The target is the Rieske domain-containing protein from Chloroflexota, possibly one domain of it: MYYQKVATLADVRPGETKQVSPRSGIHILLCNVAGIMYAVKDACTHDGGILGWGGLEGNIIECPRHGAQFDVITGGVVAPPAGTPLLTYAVRIVGQDIEVGLEA
The starting binder is a nanobody, numbered straight along its chain: QVQLQESGGGLVQPGGSLRLSCAASGSVFSIDVMGWYRQAPGKQREQVATILDSGSPRYADSVKGRFTISRDNAKNTVYLQMNSLKPEDTAVYYCNAKYYDLRGIPHESWGQGTQVTVSS

This is the structural model for those sequences.
């Protein structure tokens, strides 16, 4: 596993999300929950909907297609129709940089 | 690709109301988000209201309680009811859609814009 810079803190203010693609085929949604940065796969586990198009309310992201909801802190399912948690990514802050942990 | 056609703009007095409509046409797999953005002269475009396919609306703080977004998924049409209009609501209003084409590829489309002018 290695960390890669994907954004800066200025790019993702509290309550905001940002879609990043640090490597071909990897799509990550950064989620700023009250000043704490989390990272999840940017695809609903029900139908592949782009979660970054949805809304973040507190720590809950809603998929725009059928309303599946996930806790971005844990990846856990909060509301149907999804039945499988989101993949989460390790996040660290180095200075002003947001870095995510990726597999080699 | 999806084409967006806005209607309903115009000139209105302060305190008045307008209803904007935006119809999406074209071959799509799904239209996941529709919404309205606005741009006043010399300002950046800003989100006004969006509505998810699930029916969940989001509003800018400046319009909460005055504007209502709704969506008719059977017609791929989004509406913006604008009440209690103020001069600061004067702008070109743009319809936006985020959608997947029939190949499942994500796209974003913008309408041409409709002018809303609030003046005595």
């Amino acid at each position: 596993m290695y960390y890669q810079k994907v954004a800066t803190l200025a790019d993702v203010r509290p309550g905001e999300t940002k879609q990043v693609s640090p490597r071909s085929g990897i799509h990550i949604l950064l989620c700023n929950v009250a000043g704490i940065m989390y990272a999840v796969k940017d695809a609903c586990t029900h139908d592949g909907g782009i979660l970054g198009w949805g809304g973040l309310e507190g720590n809950i992201i809603e998929c725009p297609r059928h309303g599946a909801q996930f806790d971005v802190i844990t990846g856990g399912v909060v509301a149907p129709p999804a039945g499988t948690p989101l993949l989460t990514y390790a996040v660290r802050i180095v200075g002003q940089d947001i870095e995510v942990g990726l597999e080699a | 690709q999806v084409q967006l056609q806005e209607s309903g703009g115009g000139l209105v007095q302060p305190g008045g109301s307008l209803r904007l409509s935006c119809a999406a046409s074209g071959s799509v797999f799904s239209i996941d988000v529709m919404g309205w953005y606005r741009q006043a002269p010399g300002k950046q475009r800003e989100q006004v209201a969006t509505i998810l396919d699930s029916g969940s609306p989001r509003y800018a703080d400046s319009v909460k309680g005055r504007f209502t977004i709704s969506r008719d998924n059977a017609k791929n049409t989004v509406y913006l009811q604008m009440n209690s209009l103020k001069p600061e609501d004067t702008a070109v209003y743009y319809c936006n859609a985020k959608y997947y084409d029939l190949r499942g590829i994500p796209h974003e489309s913008w309408g041409q814009g409709t002018q809303v002018t609030v003046s005595s």
Every structure described here is a computed model, and every shift in affinity is a computational prediction that no experiment has confirmed.

The first mutant carries D32E, a substitution in CDR1, and it is expected to leave affinity about where it was. In the starting model, Asp32 forms a salt bridge with the target's Arg65 and lies against Trp53 and Pro64. Glu32 keeps the salt bridge and the contact with Trp53 but loses Pro64. Nearby, the binder's Arg58 picks up a salt bridge with the target's Glu62, while Ser54 gives up its hydrogen bonds to Glu62 and Pro64, and Asp53 its backbone bond to Pro64. The likeliest reading is that the retained negative charge opposite Arg65 matters most. The starting design remains the current lead.

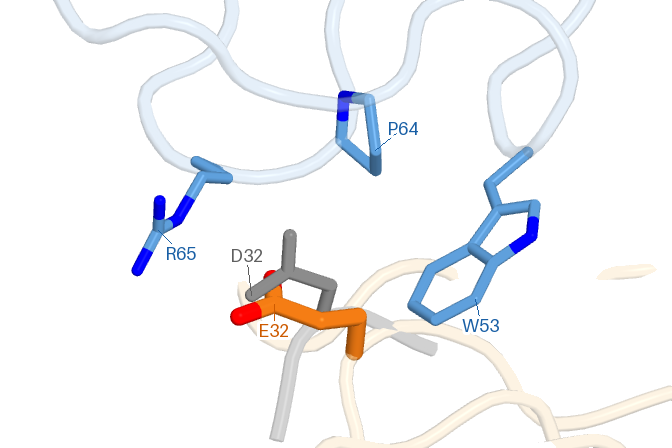
Close-up of D32E, with the old side chain in gray, the new one in orange and the target's Trp53, Pro64 and Arg65 in blue. These views use one predicted model apiece and draw its polar contacts as dashes; the text follows the consensus of the predictions, so the two can differ.

Next comes S54Q, in CDR2, and again no real change in affinity is predicted. Ser54 hydrogen-bonds to the target's Glu62 and, through its backbone, to Pro64. Gln54 is also polar, but it is longer, and in the model it holds no lasting contact with the target. The neighboring Asp53 loses its backbone bond to Pro64 as well. Losses like these might be expected to cost something, and the contacts do not explain why they appear not to. The lead is unchanged.

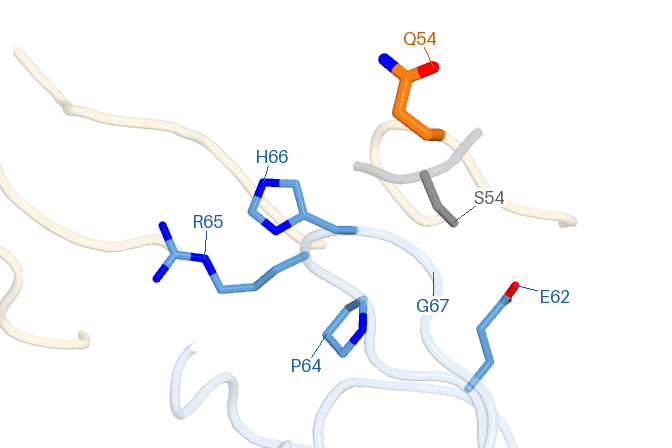
Close-up of S54Q, with the target's Glu62, Pro64, Arg65, His66 and Gly67.

At the same position, S54G removes the side chain altogether, and this mutant too is predicted to bind about as well as the lead. Gly54 makes no lasting contact with the target; the bonds to Glu62 and Pro64 are gone, and the binder's Val33 no longer rests on Trp53. Since Gln54 and Gly54 both lose the serine's hydrogen bonds at no predicted cost, those bonds are probably worth little in this background. The starting design still leads.

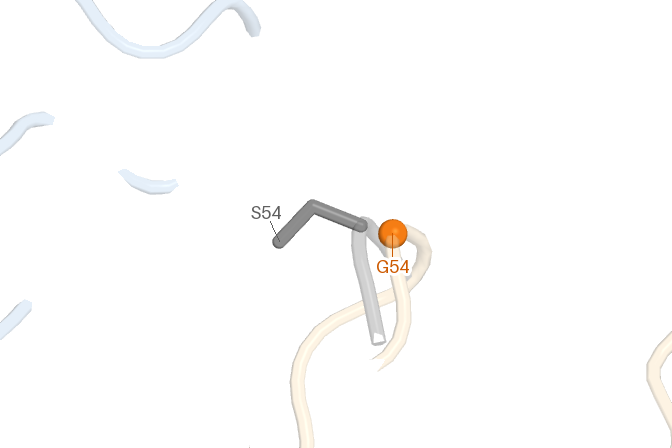
Close-up of S54G, with the old binder laid onto the new pose and no target residue close enough to be drawn.

Y99L, in CDR3, exchanges an aromatic side chain for a smaller aliphatic one, and affinity is expected to hold steady. Tyr99 only grazes the target's Trp53, and Leu99 does the same. A residue with so little contact probably has little to lose, which would make this a tolerant position. The lead does not move.

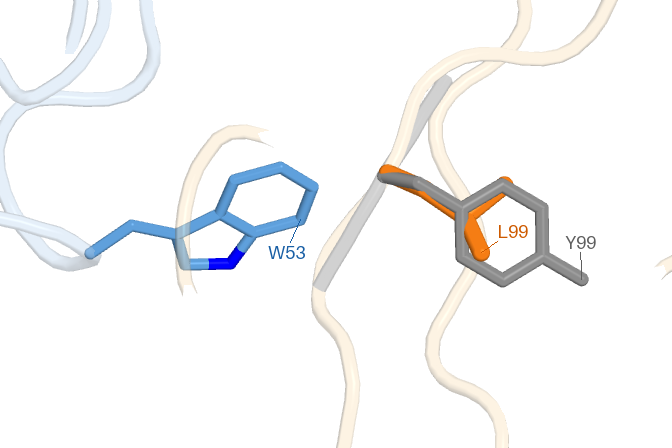
Close-up of Y99L, with the target's Trp53.

The R58F mutant, altered in CDR2, is expected to enhance affinity by a large margin. Arg58 lies against the target's Gly55 without pairing its charge with any target residue. Phe58 covers Gly55 and reaches Leu56 too, and the binder's Lys64 gains a salt bridge with the target's Glu57. In exchange, Asp53 and Ser54 lose their backbone bonds to Pro64. A plausible reason for the gain is that a nonpolar ring suits the surface of Gly55 and Leu56 better than an unpaired charge does. This mutant becomes the current lead, so Phe58 is carried forward.

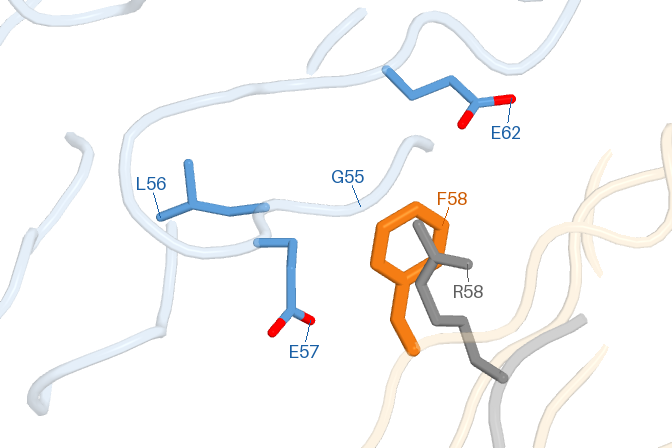
Close-up of R58F, with the target's Gly55, Leu56, Glu57 and Glu62.

Y100N, in CDR3, is expected to reduce affinity severely. Tyr100 in the current lead packs against the target's Ile50, Trp53 and Arg65. Asn100 is much smaller and has no ring; it leaves Ile50 entirely and only brushes Trp53 and Arg65. The loss of that broad aromatic surface probably accounts for the drop. Tyr100 stays, and the R58F mutant remains the lead.

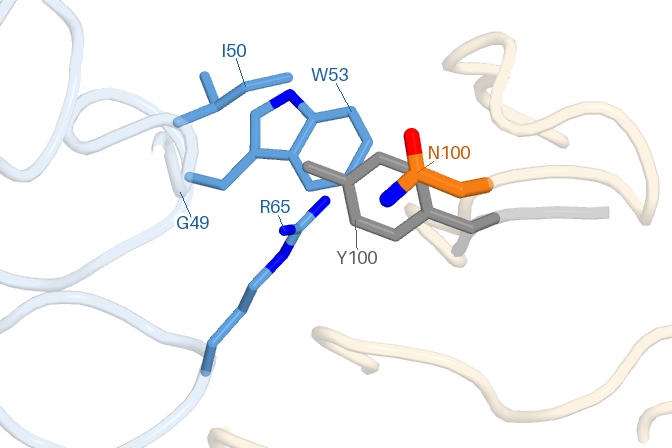
Close-up of Y100N, with the target's Gly49, Ile50, Trp53 and Arg65.

With S56K, also in CDR2, predicted affinity barely shifts. Ser56 hydrogen-bonds to the target's Glu62, whereas Lys56 replaces that bond with a salt bridge to the same residue. Elsewhere, Phe58 loses its contact with Leu56, and Lys64 its salt bridge with Glu57. The new charge pair is a sensible match for an acidic residue, but its benefit may be offset by those losses nearby. The lead keeps Ser56.

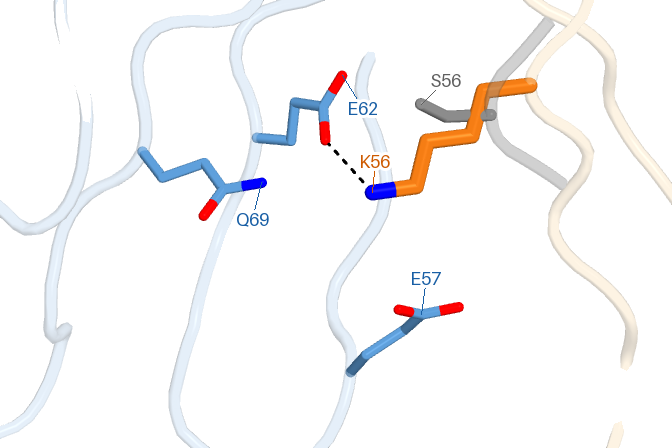
Close-up of S56K, with the target's Glu57, Glu62 and Gln69.

V33A trims a CDR1 side chain, and the mutant is expected to enhance affinity, though less dramatically than R58F. Val33 packs on the target's Trp53 and Pro64, while Ala33 touches only Trp53, and lightly. The surroundings change in the other direction: Asp32 now rests on Pro64, and the backbones of Asp53 and Ser54 both hydrogen-bond to Pro64 again. Perhaps the smaller side chain gives these neighbors room to settle against the target, which would outweigh the direct contact given up. The mutant takes over as the current lead, with Ala33 and Phe58 together.

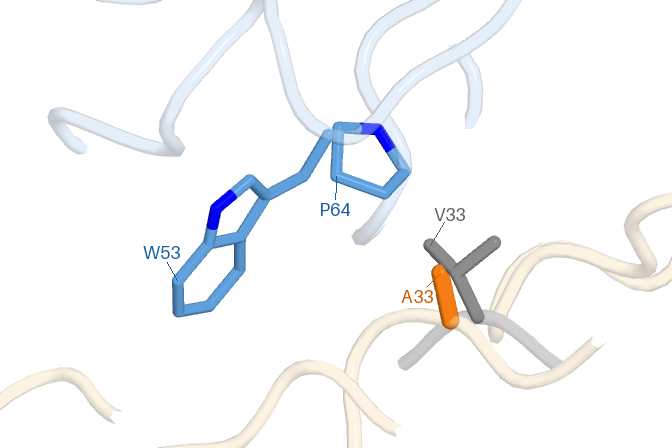
Close-up of V33A, with the target's Trp53 and Pro64.

D53L puts an aliphatic side chain in CDR2 where there was an acidic one, and it too is expected to enhance affinity. Asp53 in the current lead contributes a backbone hydrogen bond to the target's Pro64, but its side chain has no lasting contact. Leu53 keeps the backbone bond and adds packing against Arg65. Further away, the binder's Gln44 comes to rest on Arg13 and Ser54 on His66. The extra side-chain contact is a reasonable explanation for the improvement, though the shifts elsewhere may contribute. This mutant is the new lead, carrying Ala33, Leu53 and Phe58.

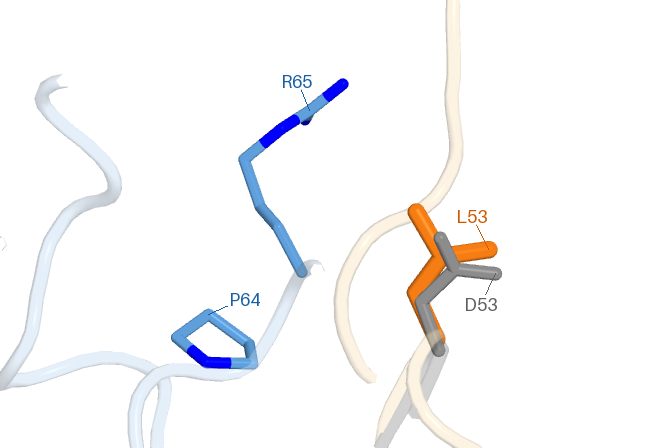
Close-up of D53L, with the target's Pro64 and Arg65.

Position 58 is then revisited with F58K, which is expected to reduce affinity. Phe58 now packs on the target's Gly55, Leu56 and Glu62. Lys58 forms a salt bridge with Glu62 but abandons Gly55 and Leu56. An exposed charge pair probably does not repay the loss of nonpolar contact here. The lead keeps Phe58.

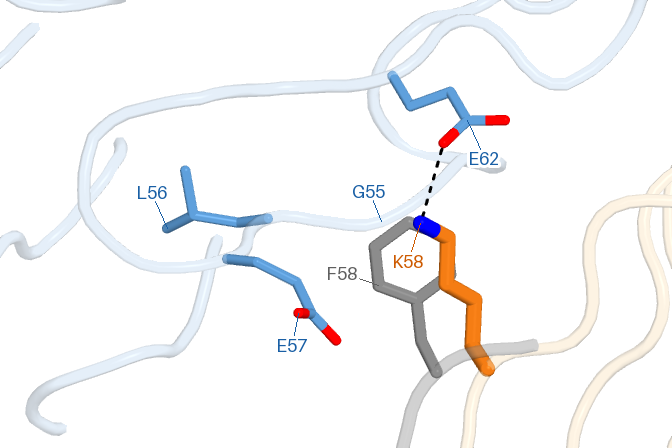
Close-up of F58K, with the target's Gly55, Leu56, Glu57 and Glu62.

A33G takes the trimming in CDR1 one step further, and this mutant is predicted to bind less well than the lead. Ala33 makes only light contact with the target's Trp53, and Gly33 makes none that lasts. Gln44 also loses its packing on Arg13. So little contact is lost at position 33 itself that another factor may be at work; glycine makes a backbone more flexible, which could leave the loop less well ordered. Ala33 is retained.

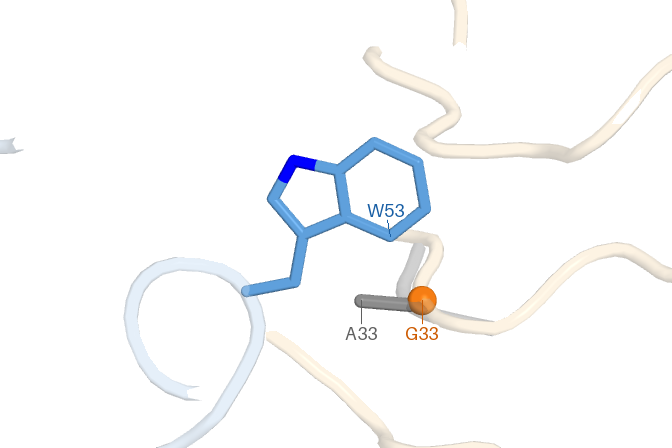
Close-up of A33G, with the target's Trp53.

F58R restores the arginine of the starting design within the current lead, and it is expected to reduce affinity. On paper the new contacts look rich: Arg58 forms salt bridges with the target's Glu57 and Glu62, hydrogen-bonds to the backbone of Gly55 and still packs on that glycine. What it lacks is the contact with Leu56, and Lys64 loses its own salt bridge with Glu57. As with lysine, polar and charged interactions seem unable to make up for the phenylalanine's nonpolar surface. The lead stands.

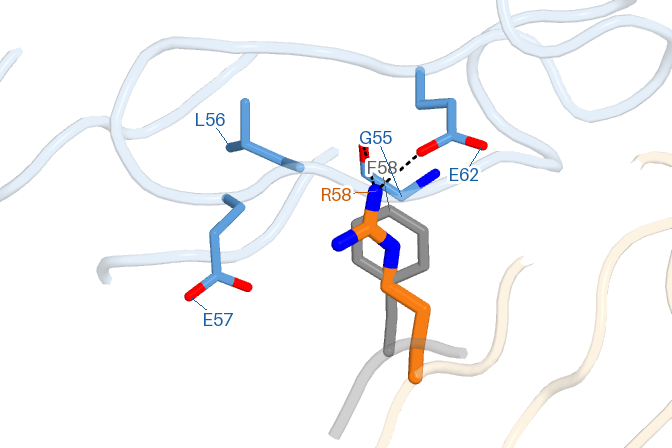
Close-up of F58R, with the target's Gly55, Leu56, Glu57 and Glu62.

S54K returns to a CDR2 position that tolerated other changes in the starting background, but in the current lead it is expected to reduce affinity. Ser54 hydrogen-bonds to the target's Glu62, bonds through its backbone to Pro64 and packs on His66. Lys54 keeps only the contact with His66. Leu53 loses its backbone bond to Pro64, and Gln44 lets go of Arg13. Although Glu62 is nearby, the model shows no salt bridge to it, so the lysine may bring a charge that goes unpaired. Ser54 stays in the lead.

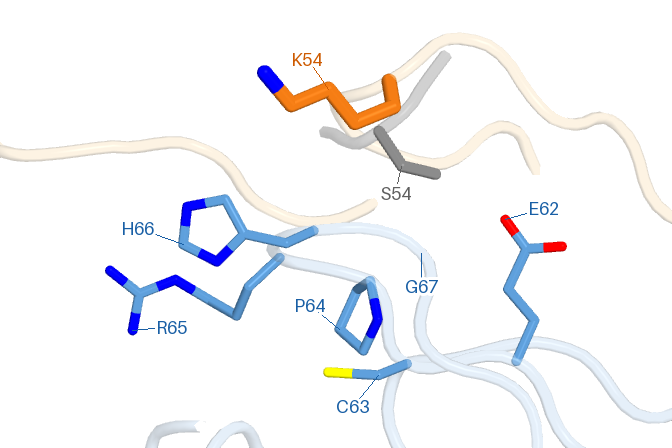
Close-up of S54K, with the target's Glu62, Cys63, Pro64, Arg65, His66 and Gly67.

D32K reverses the charge at a CDR1 position, and the mutant is expected to lose a great deal of affinity. Asp32 forms a salt bridge with the target's Arg65 and packs on Trp53 and Pro64. The model does not place Lys32 reliably, so its contacts cannot be read. Charge still offers a simple explanation: lysine would set positive against positive at Arg65. The lead keeps its aspartate.

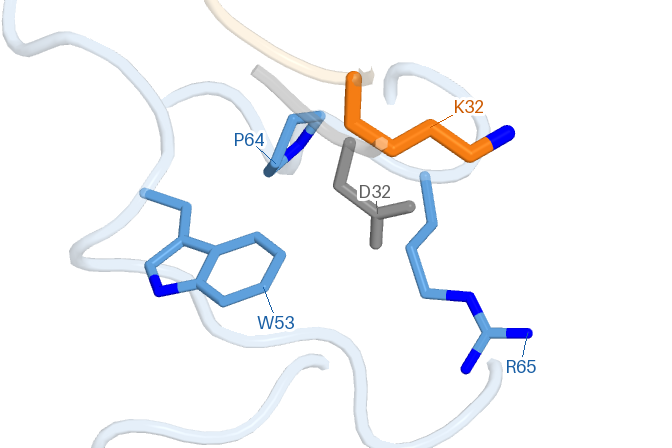
Close-up of D32K, with the target's Trp53, Pro64 and Arg65.

D32G removes the side chain at the same position, and a large loss of affinity is predicted here as well. Gly32 merely skims Pro64; the salt bridge with Arg65 and the packing on Trp53 are gone. Gln44 also loses Arg13, and Ser54 loses His66. Because glycine introduces no repulsive charge, the result suggests that the absence of the acid is costly in itself. The lead is unaltered.

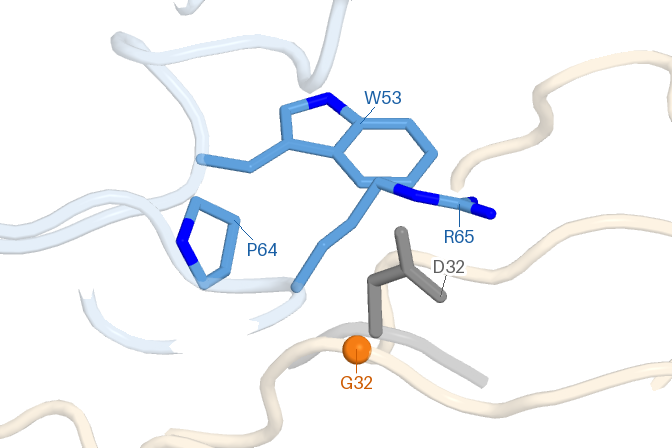
Close-up of D32G, with the target's Trp53, Pro64 and Arg65.

D32N keeps nearly the size of aspartate but not its charge, and it is expected to reduce affinity, though not as drastically as lysine or glycine. Asn32 hydrogen-bonds to the backbone of Pro64 and packs on that residue, yet it has neither the salt bridge with Arg65 nor the contact with Trp53. The binder's Glu46 gains a salt bridge with Arg13, while Gln44 loses its contacts there and Leu53 its backbone bond to Pro64. A neutral polar group is probably a partial substitute for the acid, no more. Asp32 remains in the lead.

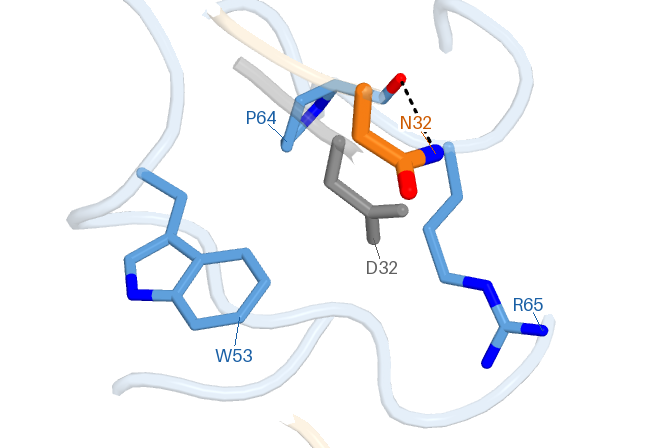
Close-up of D32N, with the target's Trp53, Pro64 and Arg65.

F58W exchanges one aromatic residue for a larger one, and the mutant is expected to bind far more weakly. Trp58 still packs on the target's Gly55 and hydrogen-bonds to the backbone of Leu56, but it loses the packing on Leu56 and Glu62 that Phe58 provides. The bulkier ring system probably does not fit the space that phenylalanine fills, so aromatic character alone is not enough. Phe58 holds its place in the lead.

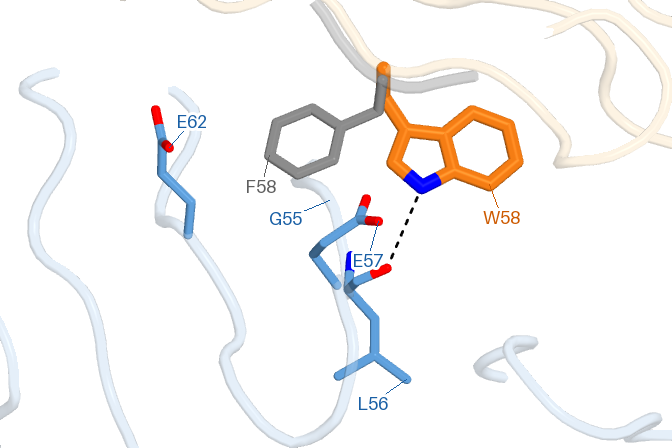
Close-up of F58W, with the target's Gly55, Leu56, Glu57 and Glu62.

Y100K, in CDR3, is likewise expected to reduce affinity. Lys100 still packs on the target's Ile50 and Trp53, just as Tyr100 does, so the direct contacts hardly account for the result. Gln44 does lose its hydrogen bond and packing on Arg13. One possibility is that a flexible, charged chain is a poorer partner for these largely nonpolar residues than an aromatic ring, even when it occupies the same place. The lead retains Tyr100.

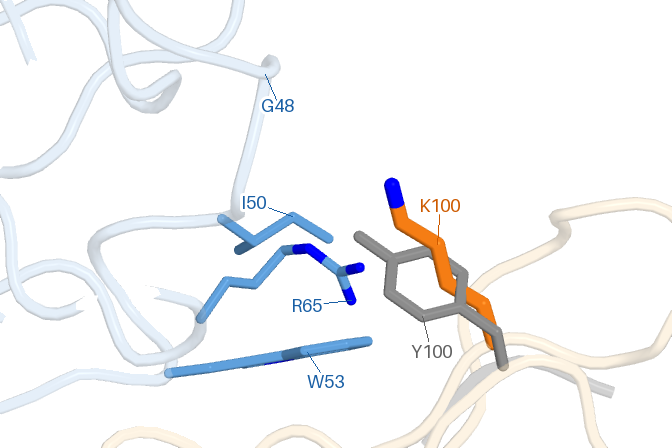
Close-up of Y100K, with the target's Gly48, Ile50, Trp53 and Arg65.

The best design overall is therefore the V33A/D53L/R58F mutant, which is predicted to bind far more strongly than the starting nanobody: QVQLQESGGGLVQPGGSLRLSCAASGSVFSIDAMGWYRQAPGKQREQVATILLSGSPFYADSVKGRFTISRDNAKNTVYLQMNSLKPEDTAVYYCNAKYYDLRGIPHESWGQGTQVTVSS

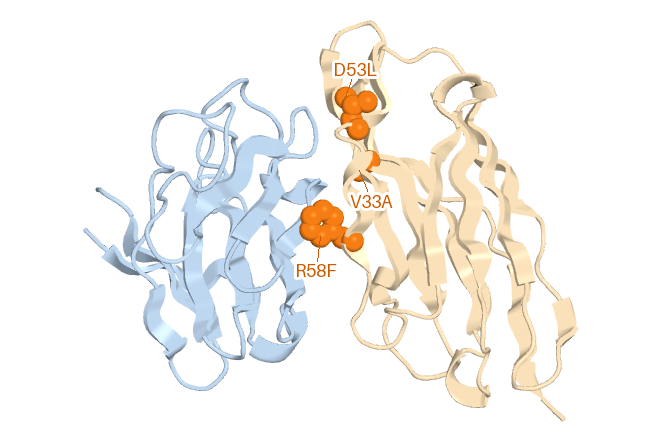
The whole final complex, with the target in pale blue, the binder in pale orange and the side chains that differ from the start as orange spheres.

For this target, the predictions favor a binder that pairs one well-placed acid with snug nonpolar contacts. At position 32 they favor a negative charge facing the target's Arg65: glutamate holds its own in the starting background, asparagine falls short, and glycine and lysine cost the most. At position 58 they favor phenylalanine against Gly55 and Leu56. Lysine and arginine find acidic partners there and still do worse, and tryptophan appears too large. At position 100 tyrosine is preferred beside Ile50 and Trp53, with both a small polar residue and a charged one predicted to be weaker.

Subtler preferences surround these positions. Alanine is favored at position 33 over both valine and glycine, and leucine at position 53 over aspartate, the only alternative tried. Position 54 accepts glutamine or glycine in the starting background, but lysine is unfavorable in the improved one. Positions 56 and 99 tolerate the single change tested at each. Leu52, Lys98 and Pro106 also touch the target in the final model, but they were never varied, so their importance remains open. The main things to avoid are losing the acid at position 32, trading the phenylalanine at 58 for charge or bulk, and giving up the tyrosine at 100. A new salt bridge in a model is not, by itself, a reason to expect tighter binding.